# Fitting a nanobody to an acidic, helical site on a UrcA family protein

How can a binder cover a surface that mixes negative charge with nonpolar patches? Carboxylates lose water when buried and need polar partners in return, while small hydrophobic residues reward a close fit. Our target, a UrcA family protein from Rhizobium sp. NFR07, poses both problems at one site.

Target sequence: MVNVPGVASSKCLAHKFTMRYCVAIVLALFASPTGAQERPKTQDEHRAYQVLSKCVLYAAGKFAKLDDTVDGLAEATMAACQVEFRLFSDAIDKSRPEDVRATMLTKATEEMRDLAIRTVAGIRLR

Starting nanobody: DVQLQASGGGSVQAGGSLRLSCVASQNVSINRLMGWYRQVPGSQRERVALIIGDFTNYAGSVEGRFTISRDNAKNSIYLQMNNLKPEDSAVYYCRARYGEPYWGQGTQVTVSS

Structure prediction before any mutation:
Amino acid sequence: MVNVPGVASSKCLAHKFTMRYCVAIVLALFASPTGAQERPKTQDEHRAYQVLSKCVLYAAGKFAKLDDTVDGLAEATMAACQVEFRLFSDAIDKSRPEDVRATMLTKATEEMRDLAIRTVAGIRLR
Amino acid sequence: DVQLQASGGGSVQAGGSLRLSCVASQNVSINRLMGWYRQVPGSQRERVALIIGDFTNYAGSVEGRFTISRDNAKNSIYLQMNNLKPEDSAVYYCRARYGEPYWGQGTQVTVSS
Repeated sequence: MVNVPGVASSKCLAHKFTMRYCVAIVLALFASPTGAQERPKTQDEHRAYQVLSKCVLYAAGKFAKLDDTVDGLAEATMAACQVEFRLFSDAIDKSRPEDVRATMLTKATEEMRDLAIRTVAGIRLR
Repeated sequence: DVQLQASGGGSVQAGGSLRLSCVASQNVSINRLMGWYRQVPGSQRERVALIIGDFTNYAGSVEGRFTISRDNAKNSIYLQMNNLKPEDSAVYYCRARYGEPYWGQGTQVTVSS
């Protein structure tokens, strides 16, 4: 599960864990993914990630009422935040190995797509 | 069952303009996510522009030069392409997302220097 912005558990959305995913996630905004002893995000990476997640939440909220499938609205949400994705990509520390940088970007993309899907779906269920 | 008819491609000198049109069959709601994509041989199709509701989005390489629009009366979307560059040469595809992606026929755009 992508964890930075977009996963589900009973403790996550219903009680404002929310984005705090991380349940983990949730309280320790800098928490690393489970099971890995990776170098943590730098402050710049973390800030760019937070800006990106806020863009995704806002855009998904705006689009949730539009007449399309959840997947279509998630696609539109990701497109709406393309600048924030580029900023996150640019913020990734260049000293990291290239494969690590690519993995970080792929993981963030999956996490934001999951966040978009859950946000649209959550709004529609209300 | 879905049909998308794209047209308006052609050859133009750098700095010129073209307008692409995509007419969707009447069973397609063009107020759902619609878009233009382009592809050069040997590369993946890349997103150029999207429209859904009042929201539009553009690839960075075309922002400020291209404009996507919708005309509900004609069940059509358009791509106005201004200040064309040789790098814009590609086959352009109209795409609808209606549960699943549907693609129109490509229309060739060629920009010579």

Numbering runs sequentially along each chain rather than by an antibody scheme. All structures and effects here are computed, not measured: each outcome rests on how a predicted interface is scored.

The target site comprises a loop, L66 to T69, and helical residues including F63, G72, E75, A76, A79, A80 and Q82. The nanobody meets the loop with CDR1, the nonpolar patch with CDR2, and target E75 with CDR3 and framework Y37. Each variant is built on the current lead, initially the starting design, and compared with it.

## R32->E/L50->I/R97->V

This variant is predicted to weaken binding greatly. In the lead, binder R32 in CDR1 and R97 in CDR3 form salt bridges with target D67 and E75 respectively, while L50 in CDR2 grazes target A79. The variant has no reliable pose. Losing positive charge against an acidic surface is a plausible cause, but the edits cannot be separated here.

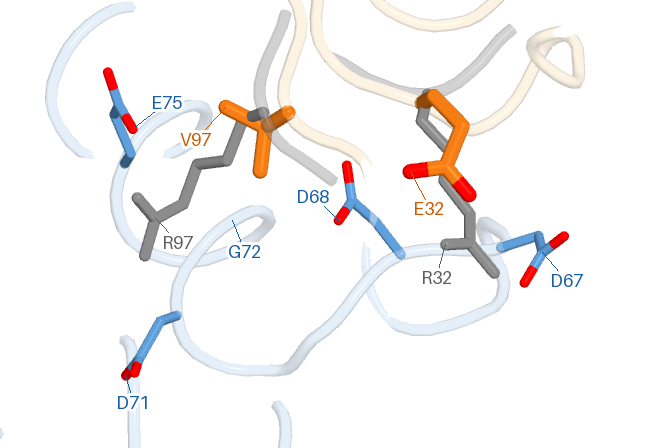
R32->E and R97->V laid onto the earlier pose near target D67, D68 and E75, with old side chains gray, new ones orange and target residues blue. Each close-up shows one of several predicted models, with close polar atoms joined by dashes; the text counts only contacts that most of the models share.

## F55->I

F55->I comes out far behind in the prediction. The binder's CDR2 phenylalanine lies against target F63 and A80, and with isoleucine the model cannot place the nanobody confidently. A shorter, branched side chain probably cannot reproduce the ring's broad contact.

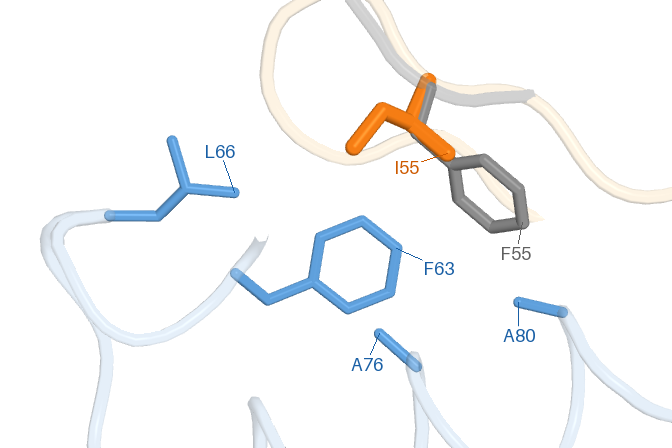
F55->I overlaid on the earlier pose, with target F63, L66, A76 and A80.

## R32->E

Alone, R32->E is predicted to destabilize the complex severely. Besides its salt bridge, binder R32 hydrogen-bonds to the backbone of target D67 and rests against D67 and D68. Glutamate would bring a negative charge to these aspartates, which may explain why no dependable pose emerges.

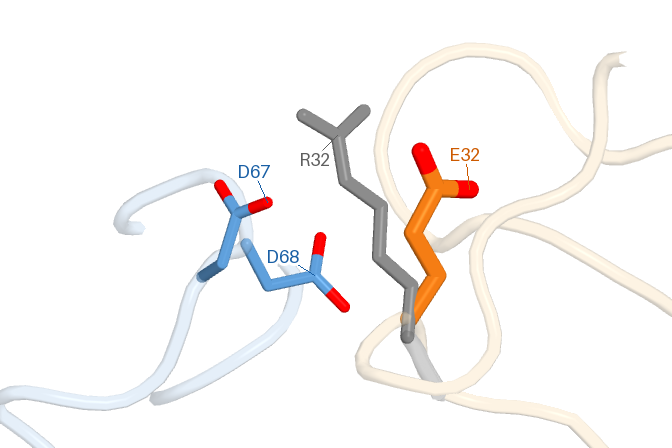
R32->E shown on the earlier pose beside target D67 and D68.

## R97->Y

This edit is far inferior by the score. Tyrosine cannot keep the salt bridge from binder R97 to target E75, and the docking becomes uncertain. Lost charge and a bulky ring could both contribute.

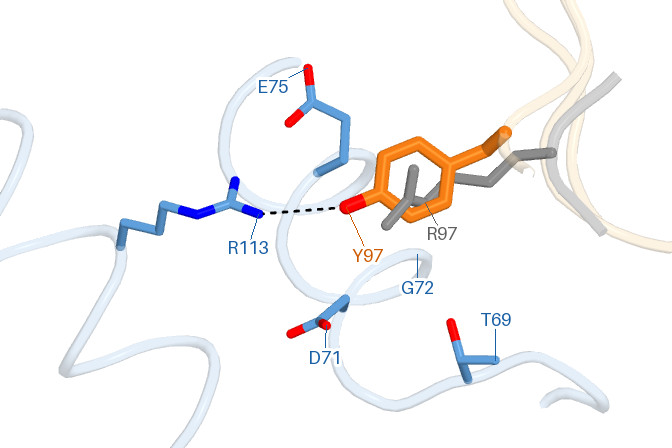
R97->Y with target T69, D71, G72 and E75.

## L33->F

L33->F is predicted to be very harmful. Binder L33, in CDR1, hydrogen-bonds through its backbone to target D68 and leans on E75. Phenylalanine yields no trustworthy pose, perhaps because the ring crowds the target helix.

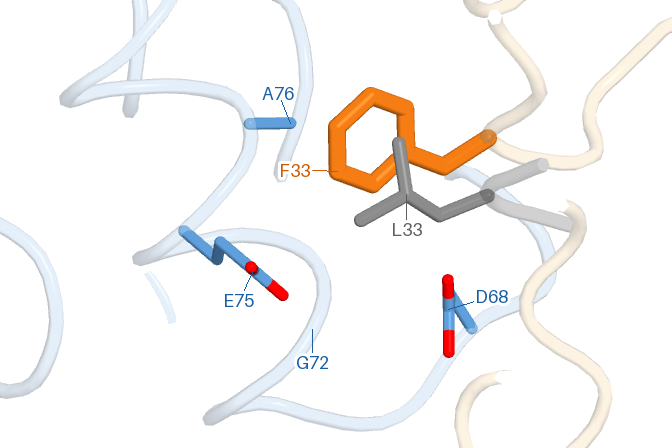
L33->F beside target D68, G72, E75 and A76.

## G99->L

G99->L is predicted to strengthen binding, and it becomes the current lead. Binder G99 in CDR3 only brushes target T69, and leucine makes no persistent target contact, although binder F55 now also reaches target A79. The effect may be indirect, since replacing glycine restricts a loop's backbone.

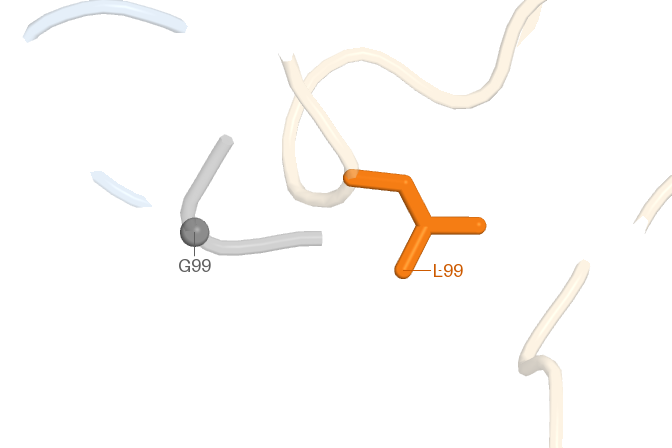
G99->L, with the old binder laid onto the new pose and no target residue close enough to draw.

## I52->L

I52->L is predicted to be harmless, with no clear gain, so the lead stands. Either isomer at this CDR2 position contacts target L66, and binder F55 adds a contact with target A76. Keeping size and hydrophobicity appears sufficient here.

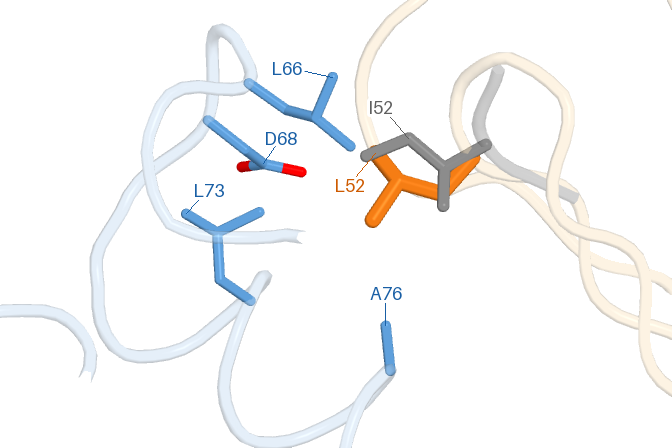
I52->L among target L66, D68, L73 and A76.

## F55->Y/Y58->E/R97->I

This variant comes out behind in the prediction. Binder Y55 stays on target F63 and A80 and hydrogen-bonds to the A80 backbone, but leaves A79. In CDR2, binder E58 loses the backbone hydrogen bond that Y58 makes to target Q82. Binder I97 only skims target G72 and E75, giving up the salt bridge.

Target E75 also loses its contacts with binder L33 and R95, and Q82 its hydrogen bond with binder N57. These losses seem to outweigh the new bond, though no single edit can be blamed.

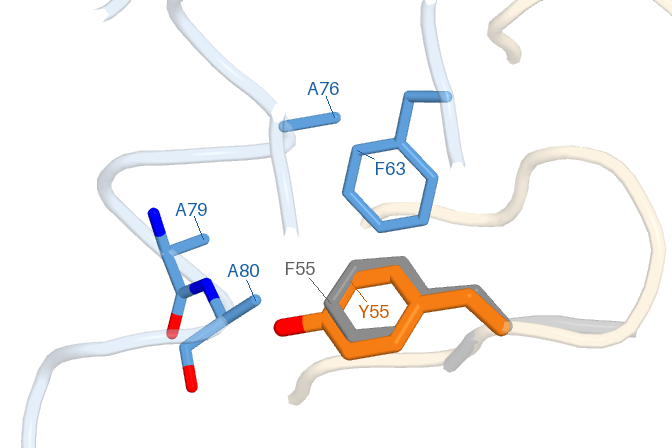
F55->Y against target F63, A76, A79 and A80.

## L33->N

L33->N is predicted to weaken binding sharply. In the current lead, binder L33 covers target G72, E75 and A76. Asparagine offers less nonpolar surface, which may be why the model finds no convincing pose in this background.

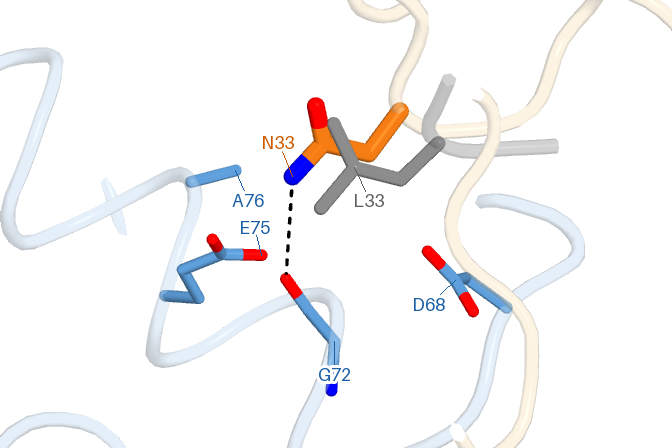
L33->N near target D68, G72, E75 and A76.

## L33->R

L33->R is far inferior by the score. A positive charge near target D68 and E75 looks attractive, yet the binder's placement becomes unreliable. Arginine may be too long for the space leucine fills over target G72 and A76.

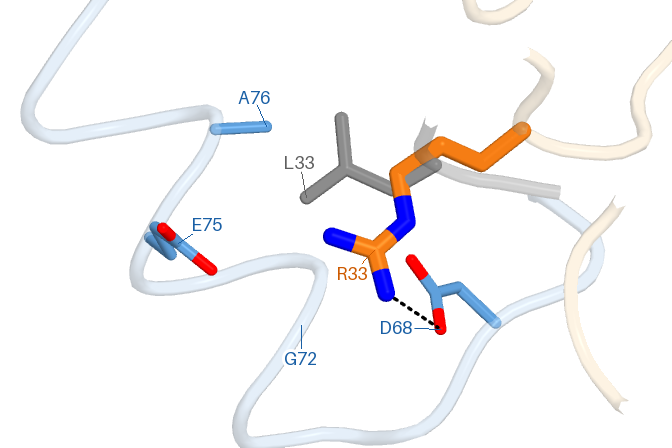
L33->R with target D68, G72, E75 and A76.

## L33->I/N57->S/Y98->L

Together these edits are predicted to destabilize the complex greatly. Isoleucine moves the branch point at binder position 33. Serine shortens binder N57 in CDR2, which hydrogen-bonds to target Q82 and the A79 backbone. Binder Y98 in CDR3 has only a glancing contact with target D68. Without a credible pose, the cause stays unresolved.

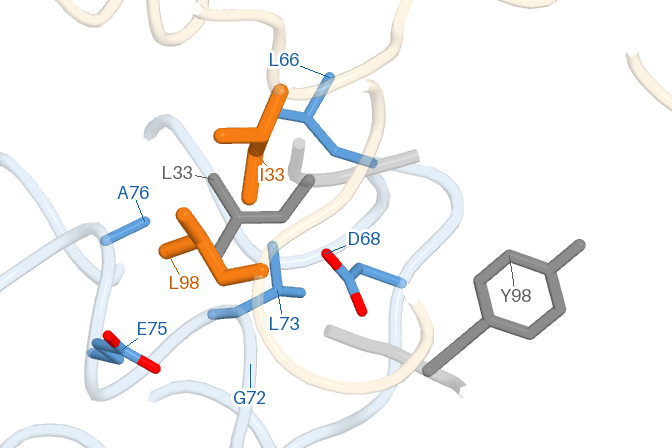
L33->I and Y98->L near target L66, D68, G72 and E75.

## N57->D

N57->D is predicted to be highly harmful, and no secure pose remains. Aspartate keeps the shape of binder N57 but trades a hydrogen-bond donor for a negative charge. It probably cannot satisfy the backbone carbonyl of target A79.

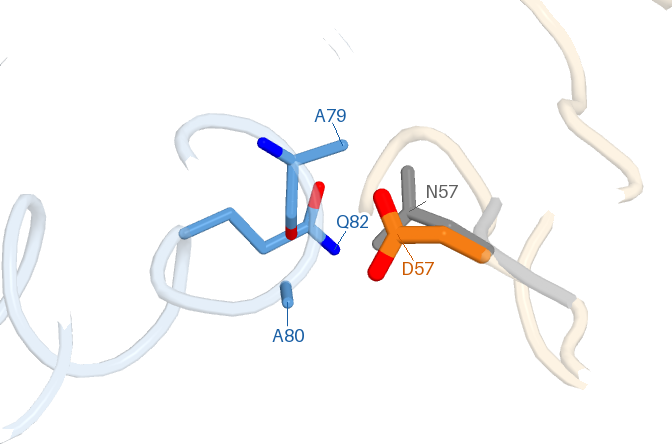
N57->D superposed on the earlier pose beside target A79, A80 and Q82.

## L33->K

L33->K falls far behind in the prediction. Like arginine, lysine leaves the docking unsettled. Nearby acidic residues apparently do not compensate for a long, charged side chain where binder L33 meets target G72 and A76.

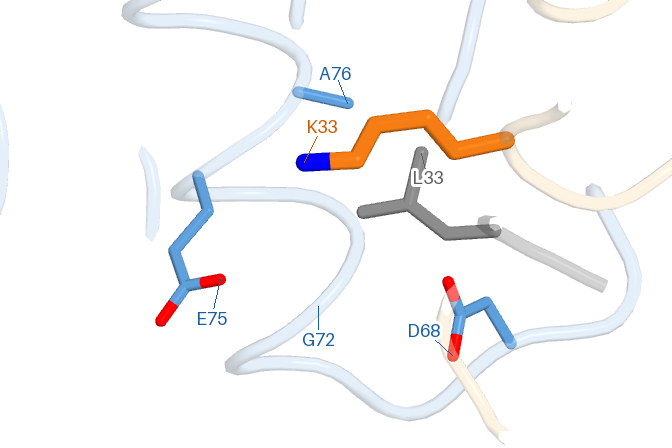
L33->K alongside target D68, G72, E75 and A76.

## Y58->T

Y58->T is predicted to stabilize the complex, and it joins G99->L in the current lead. The hydrogen bond to target Q82 comes from the binder's backbone and survives without the ring. Binder L50 gains contact with target A79, while binder R95 loses its salt bridge to target E75. These shifts do not clearly explain the gain.

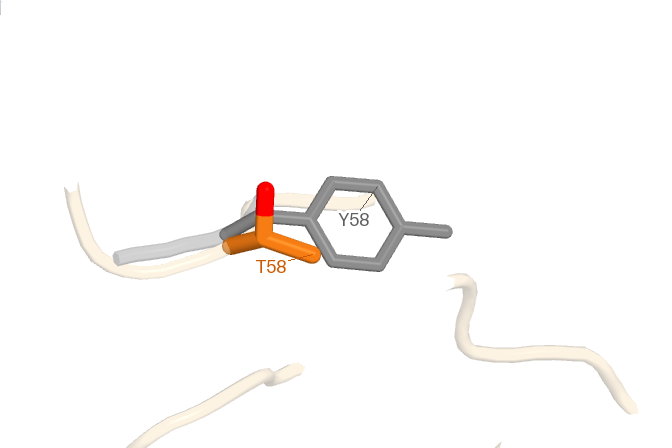
Y58->T, with no target residue near enough to be drawn.

## R32->H/F55->I/T58->G

This combination is predicted to weaken binding greatly, with no well-defined pose. Histidine, shorter and mostly neutral, is a poor stand-in for binder R32 against target D67. Glycine may loosen the backbone that holds target Q82. F55->I was already very damaging alone in the starting design and could suffice here.

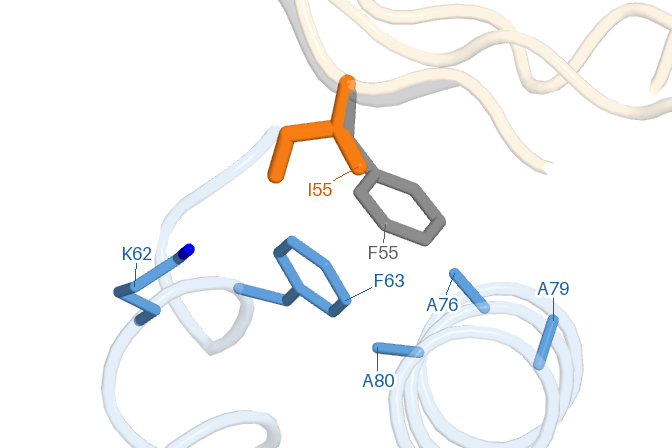
F55->I placed on the earlier pose near target F63, A76, A79 and A80.

## L33->N

On the lead carrying T58, L33->N is again far inferior by the score. This time there is an interpretable pose: binder N33 keeps the backbone bond to target D68 and adds hydrogen bonds to E75 and the G72 backbone. Binder L50 shifts from target A79 to E75 and A76, and binder I52 reaches target D68.

However, close packing is lost between position 33 and the helix, and between binder R32 and target D67. New hydrogen bonds may not repay the cost of burying an amide in a loose fit.

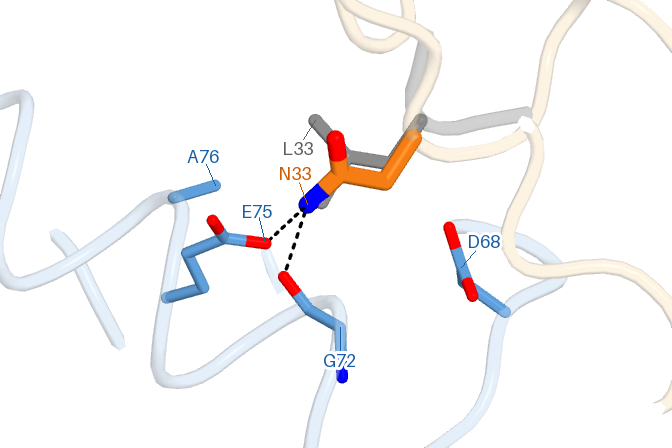
L33->N facing target D68, G72, E75 and A76.

## L33->N/I52->L/L99->S

This variant is predicted to strengthen binding and becomes the current lead. Binder N33 makes the same hydrogen bonds but now also sits snugly on target G72. Whereas binder I52 contacts only target L66, L52 spreads across F63, L66, D68, L73 and A76. Binder L50 moves from target A79 to E75 and A76, binder F55 gains A76, and binder S99 lightly touches target T69 and D71.

Alone, L33->N was harmful and I52->L neutral in an earlier lead. Tighter packing around the amide may let its hydrogen bonds pay off, but L99->S is never isolated, so the credit belongs to the combination.

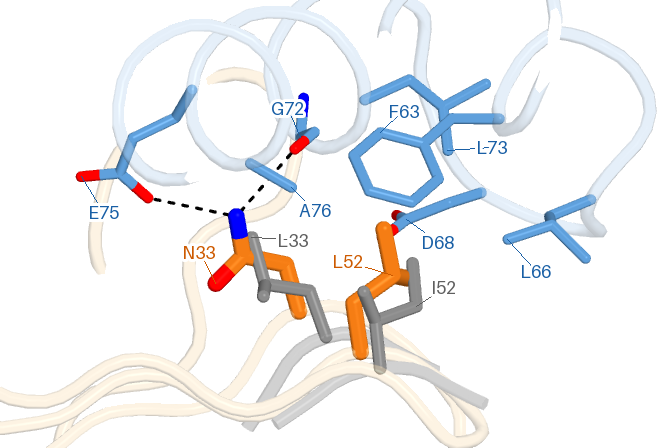
L33->N and I52->L among target F63, L66, D68, G72, L73, E75 and A76.

## L50->R/R95->G/Y98->R

These edits are predicted to be very harmful, and the lead is unchanged. Arginine would put a long, charged side chain where binder L50 lies on target E75 and A76. Glycine removes the salt bridge from binder R95, in CDR3, to target E75. Binder Y98 bonds to target T69 through its backbone, so its replacement is harder to judge. No pose is firm enough to distinguish these effects.

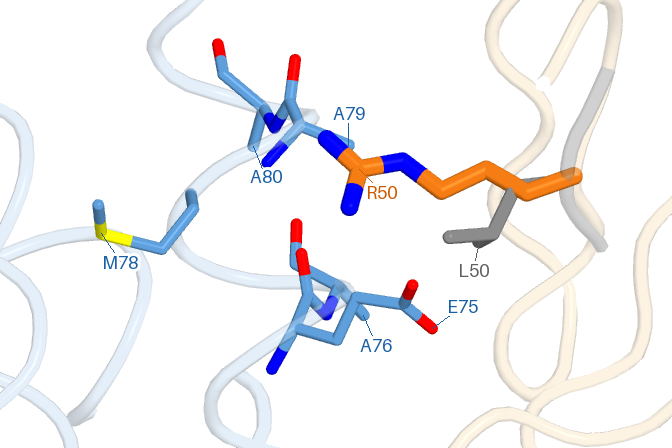
L50->R laid onto the earlier pose near target E75, A76 and A79.

## What the target asks of a binder

The best design carries L33->N, I52->L, Y58->T and G99->S relative to the start. It comes out far ahead in the prediction, with a confidently modelled interface.

Final sequence: DVQLQASGGGSVQAGGSLRLSCVASQNVSINRNMGWYRQVPGSQRERVALILGDFTNTAGSVEGRFTISRDNAKNSIYLQMNNLKPEDSAVYYCRARYSEPYWGQGTQVTVSS

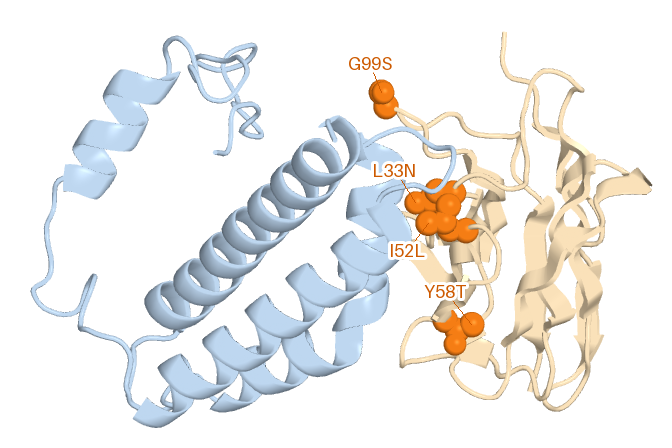
The final complex, with the target pale blue, the binder pale orange and side chains that differ from the start as orange spheres.

The predictions favor positive partners for the target's acids. Binder R32 pairs with target D67, while binder R47, R95 and R97 form salt bridges with target E75, supported by hydrogen bonds from binder Y37 and N33.

They also favor close nonpolar packing, with an aromatic ring at binder position 55 over target F63 and A80, and leucines at 50 and 52 around target A76. Binder position 57 suits a neutral hydrogen-bond donor, and threonine serves well at 58, where the backbone holds target Q82. Binder position 33 depends on context: leucine is tolerated, while asparagine is favored only alongside L52 and S99.

By these predictions, a binder should avoid acidic residues at its positions 32 and 57, bulky or long basic side chains at 33, isoleucine at 55, and the loss of arginine at 97.